# A minibinder for a Ciona T-box protein, substitution by substitution

Our target is a T-box domain-containing protein from Ciona savignyi. The site we are looking at combines β-strands, neighbouring loops and a short stretch of helix, with hydrophobic side chains lying among polar and basic ones.

Target sequence: MSPRYRPQVHLHDVQLWDSFSAAQTEMIVTKTGRRMFPGYRVKMSGMDPNAQYCVLMDISSVDKNRYKFQHGKWVIAGRGEPHIPQRFYLHPNSPCTGQQWMKDIVSFHKVKLTNSCGNCGDGKFLVHSMHRYQPRVHIVRTDDVNTLHLQPMSTFAFPQTFFTTVTAYQNGKIAKLKISNNPYARGFRED

Starting minibinder, 64 residues: MKEDIVLSEFGDKYLVSIEKEGLLFLYPFPEDIDYKNVTEEELLKVYKKYKKQIDKSIKEYKKQ

Every structure and binding effect here comes from computation, and none has been measured. We build each design from the best one so far, the parent, and compare it with that parent.

## 1. E19S

We begin in the binder's second strand with E19S, replacing a glutamate that forms a salt bridge with target R136. Once E19S is in the sequence, predicted affinity is far lower. No reliable pose emerges, but a short, neutral serine presumably cannot replace that charge pair. We keep the parent.

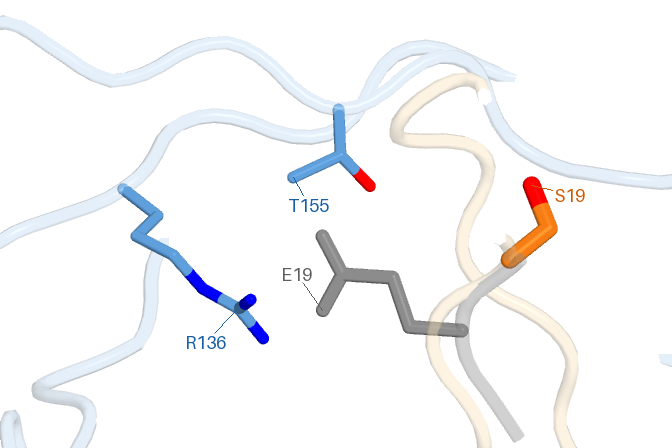
E19S laid onto the parent's pose near target R136 and T155, with the old side chain gray, the new one orange and target residues blue. Only one of the repeated predictions is pictured each time, with dashes for its possible hydrogen bonds; a bond that most other predictions lack is treated as absent in the text.

## 2. F10N+Q64Y

Binder F10, in the first strand, rests against target L56, F88, L90 and L148, while the terminal Q64 makes backbone hydrogen bonds to target R4 and R6. Applied to this binder, F10N+Q64Y is predicted to be highly detrimental, so the parent stays. The variant cannot be placed with confidence. A polar amide probably suits that hydrophobic patch poorly, though either substitution could be responsible.

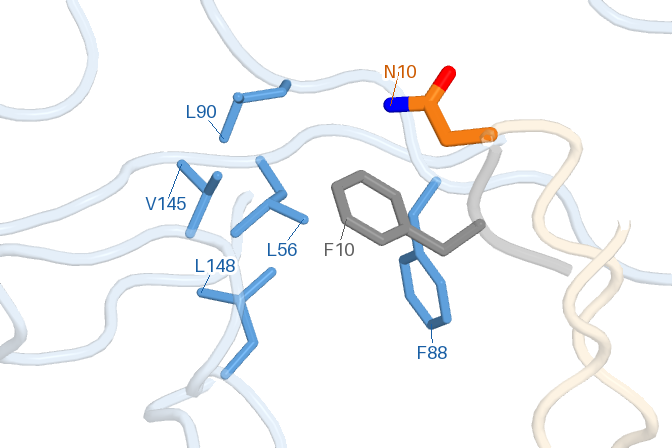
F10N on the parent's pose, with target L56, F88, L90, V145 and L148.

## 3. Y61E

Now to the binder's helix, where Y61 hydrogen-bonds to target S154 and makes a backbone hydrogen bond to target R6. Here Y61E lowers predicted binding, and we set it aside. The pose is uncertain, so we can only suspect that glutamate fails to stand in for tyrosine's ring and hydroxyl.

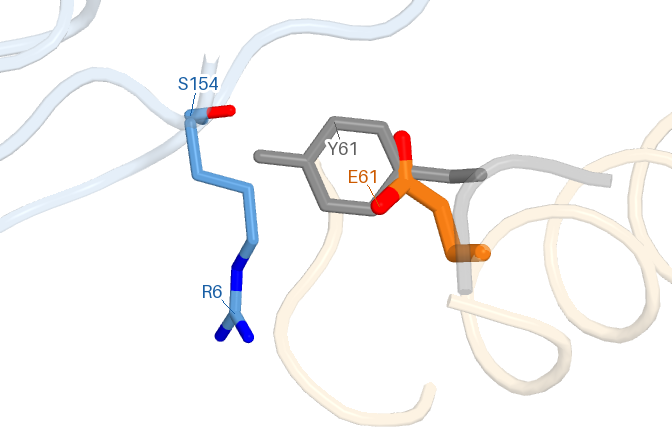
Y61E beside target R6 and S154.

## 4. Y61D

Y61D replaces that same tyrosine, the partner of target R6 and S154, with a shorter acid. Note that it is expected to weaken the complex. Aspartate keeps the backbone bond to R6 and adds a salt bridge with it, but the S154 bond disappears, as does binder Q64's bond to R6. The charge pair apparently cannot repay those losses, and the parent stands.

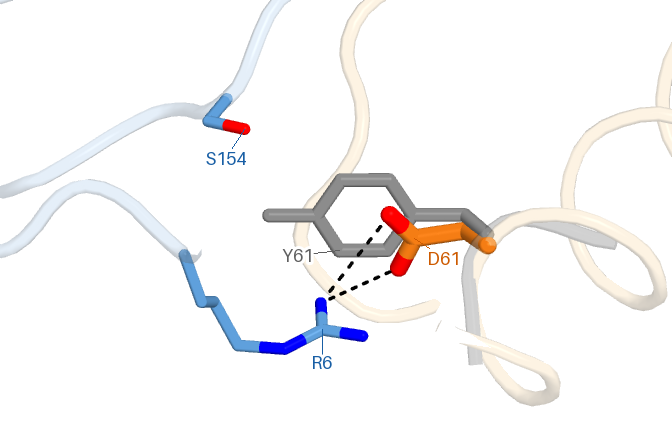
Y61D beside target R6 and S154.

## 5. L23Y+K62Y

Binder L23, in the third strand, leans on target P152, and K62 in the helix only grazes target R4 and R6. With L23Y+K62Y in the sequence, computed affinity is much lower, and we keep neither. There is no dependable pose to inspect. Extra bulk beside P152 is one possible cause, but we cannot separate the two tyrosines.

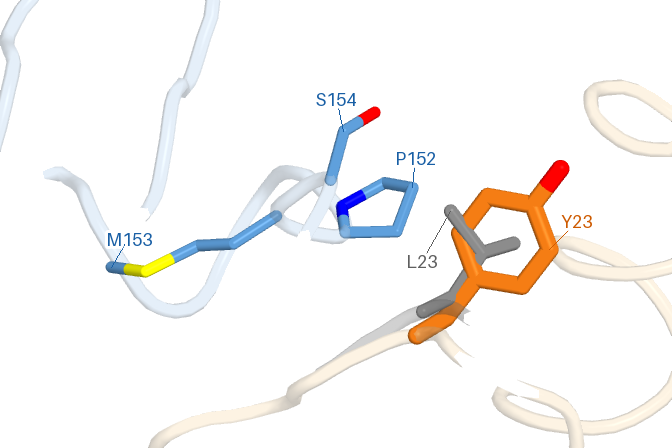
L23Y with target P152, M153 and S154.

## 6. F10A+E19N

This pair changes binder F10, in the hydrophobic patch around target F88, and binder E19, the partner of target R136. F10A+E19N is predicted to be very damaging to binding, leaving the parent in place. No convincing complex forms in the model. Alanine removes the ring and asparagine removes the charge, and either loss might be enough.

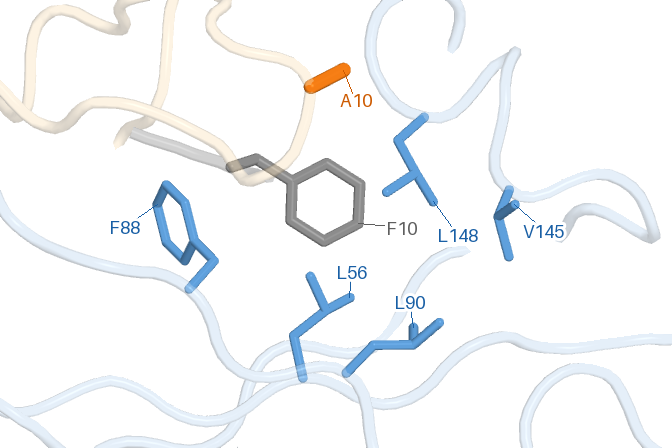
F10A on the parent's pose, with target L56, F88, L90, V145 and L148.

## 7. L24Y

In the third strand, binder L24 pairs its backbone with target M153 and packs against target F88, H138 and M153. Here L24Y sharply lowers modelled binding, so leucine stays. We have no trustworthy pose, but tyrosine may be too large for the space beside the paired strands.

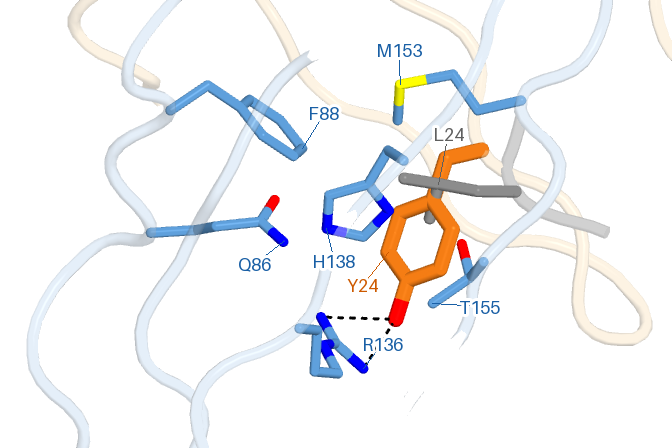
L24Y among target Q86, F88, R136, H138, M153 and T155.

## 8. F10L+L26E

Binder F10 sits in its hydrophobic patch, and L26, in the third strand, touches target F88 and M153. F10L+L26E is expected to weaken the complex greatly, and we discard it. The binding geometry is unresolved. A carboxylate against nonpolar side chains is a plausible cost, although the smaller residue at position 10 may contribute.

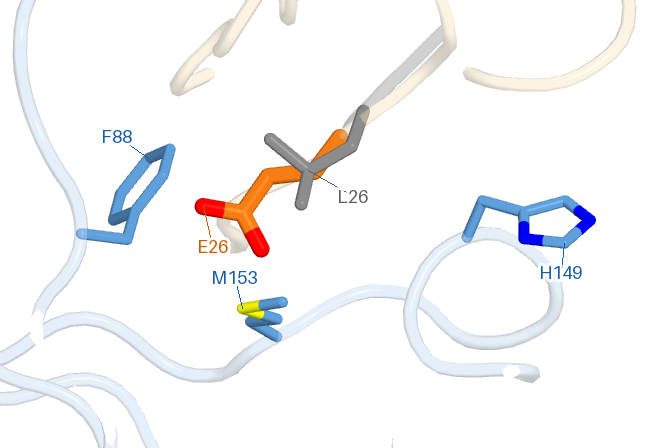
L26E on the parent's pose, with target F88, H149 and M153.

## 9. E40D

Binder E40, in the helix, forms a salt bridge with target K64, and E40D shortens it by one methylene. Once E40D is in the sequence, predicted affinity is far higher. This becomes our parent.

The salt bridge survives, and other contacts shift. Binder S8 gains a hydrogen bond to target Q86, and binder F10 and L15 now meet target H149. Meanwhile, target F88 loses its packing with S8 and its backbone bond with binder E9, and F10 leaves target L56. Perhaps the shorter bridge lets the binder settle differently, though these exchanges do not clearly explain so large a gain.

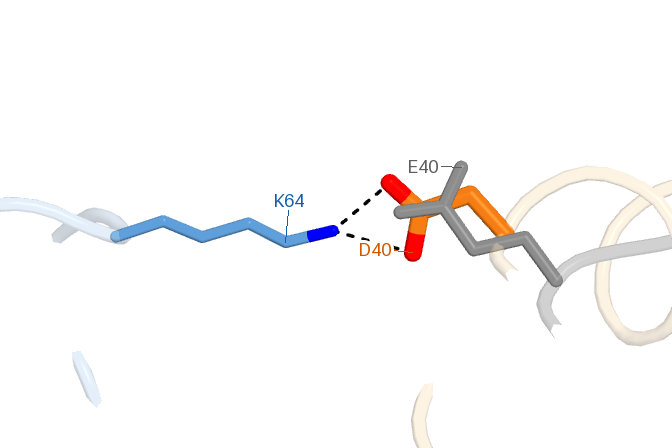
E40D beside target K64.

## 10. G22Y

Binder G22 lies in a loop and shares a backbone hydrogen bond with target T155. Applied to this parent, G22Y is predicted to be severely detrimental, so we retain glycine. No clear pose results. The loop may need glycine's backbone freedom, or may lack room for a side chain.

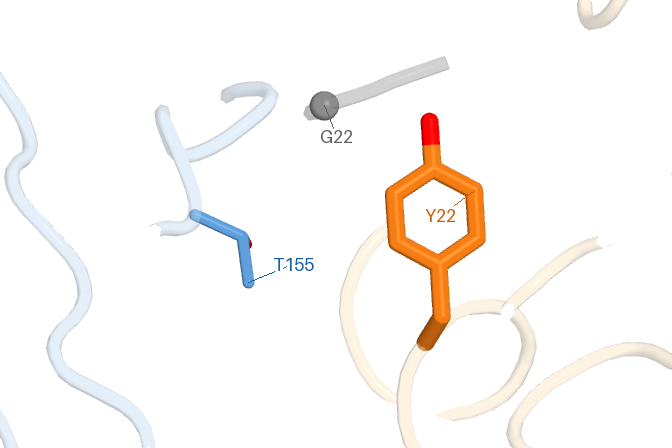
G22Y on the parent's pose, beside target T155.

## 11. F10V+L24Y

Binder F10 now contacts target F88, L148 and H149, while L24 touches target F88 and M153 and pairs with the M153 backbone. Here F10V+L24Y greatly lowers computed binding, and the parent remains. The model offers no reliable placement. L24Y alone was costly earlier, so it could account for this without any contribution from valine.

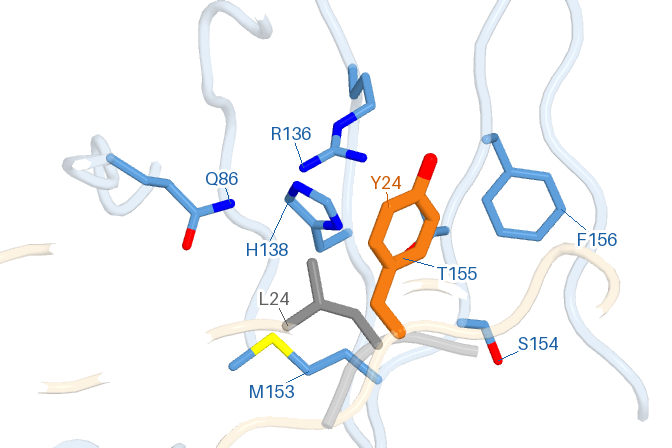
L24Y on the parent's pose, with target Q86, R136, H138, M153, S154, T155 and F156.

## 12. K62E

K62E reverses a charge near the end of the binder's helix, where K62 now makes a backbone hydrogen bond to target R6. Note that it is expected to leave the complex about as stable as before. Glutamate only brushes R6, which suggests that this position contributes little. We stay with lysine.

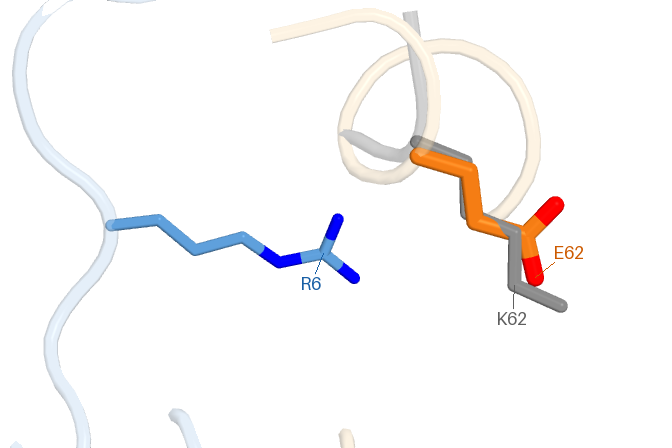
K62E beside target R6.

## 13. G22Q

We return to binder G22 and its backbone bond with target T155. With G22Q in the sequence, predicted affinity is far lower, and glycine stays. The pose is again uncertain. Since flexible glutamine and aromatic tyrosine both fare badly, the likely problem is giving up glycine's small size or conformational range.

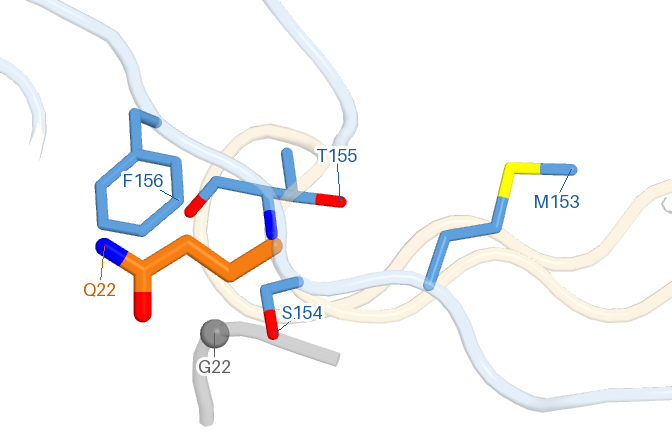
G22Q with target M153, S154, T155 and F156.

## 14. S17A

Binder S17, in the second strand, hydrogen-bonds to target Q86, and S17A removes its hydroxyl. This substitution is predicted to be strongly detrimental to binding. Alanine hardly reaches Q86, and binder V6 loses contact with target H83. That small polar link seems to help seat the sheet, and we keep serine.

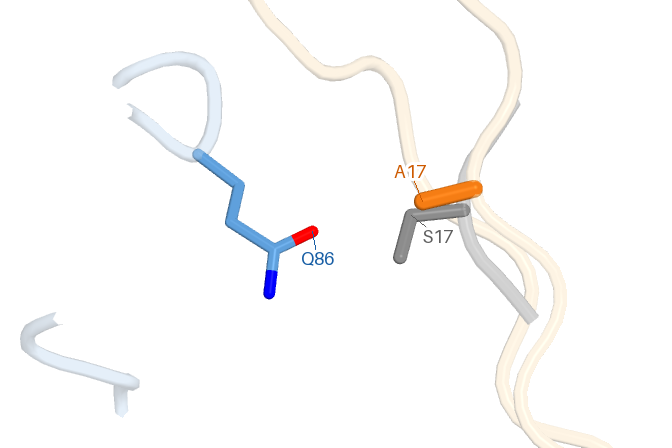
S17A beside target Q86.

## 15. F10I+Y61W

Binder F10 lies against target F88, L148 and H149, while Y61 bonds to target S154 and meets target R6 through packing and a backbone bond. Here F10I+Y61W lowers predicted binding, so the parent holds.

Isoleucine keeps only F88, and tryptophan keeps R6 but loses S154. Binder S8, E9 and S17 gain contacts with target F88, while the S8 bond to target Q86 goes, along with binder V6 and Y14 packing against target H83 and P85. The sheet appears to shift unfavorably, and either substitution could drive that.

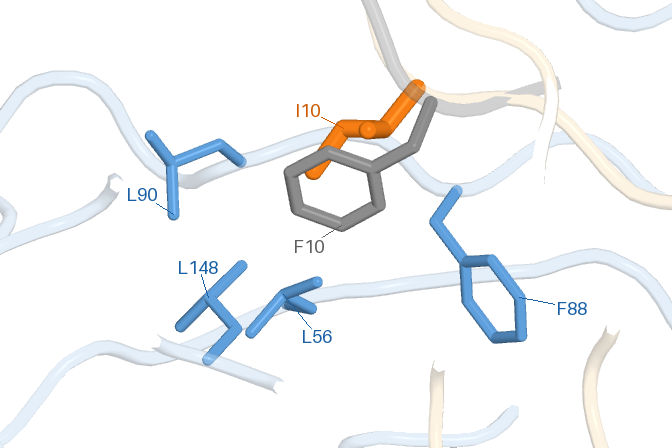
F10I, with the parent laid onto the new pose, among target L56, F88, L90 and L148.

## 16. S8T+L24T

Binder S8, in the first strand, touches and hydrogen-bonds to target Q86, and L24 contacts target F88 and M153. S8T+L24T is expected to strengthen the complex, and we carry both forward.

T8 keeps the Q86 contacts and adds packing against F88. T24 gives up leucine's packing, preserves the backbone bond with M153 and gains a hydrogen bond to target T155. Threonine suits β-strands and offers both a methyl and a hydroxyl, which may help at both sites, but we cannot divide the credit.

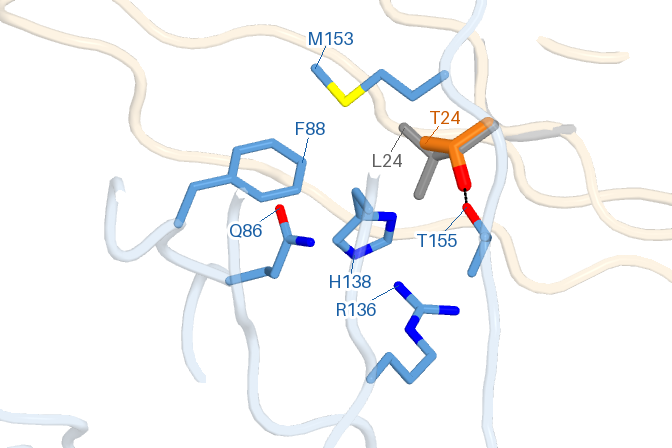
L24T among target Q86, F88, R136, H138, M153 and T155.

## What this target wants

The best design overall is S8T+L24T+E40D, with a confidently modelled interface and far better predicted binding than the start.

Final sequence: MKEDIVLTEFGDKYLVSIEKEGLTFLYPFPEDIDYKNVTDEELLKVYKKYKKQIDKSIKEYKKQ

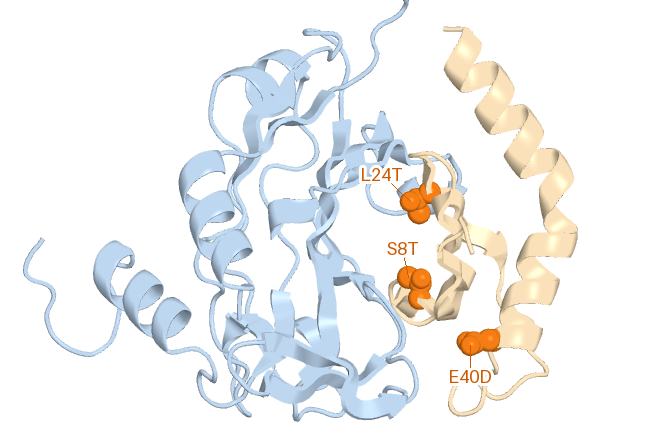
The final complex, target pale blue and binder pale orange, with the side chains changed by S8T+L24T+E40D as orange spheres.

The predictions favor a binder that pairs backbones along two stretches: binder L7 and E9 with target Q86, and binder G22 and T24 with target T155 and M153. Hydrophobic side chains at binder F10, L15 and L26 together cover target F88, L148 and H149. Every design replacing F10 or L26 fares worse, though always with another substitution present.

They also favor small hydroxyl-bearing side chains at binder positions 8, 17 and 24, glycine at 22, tyrosine at 61 beside target R6, and aspartate over glutamate at 40, facing target K64. Glutamate is worth keeping at 19, although in the final model it rests against target T155 while binder D4 pairs with target R136.

Finally, the predictions argue against added bulk at binder positions 22 and 24, acids at 61, losing the hydroxyl at 17 and, less certainly, polar side chains facing the hydrophobic patch.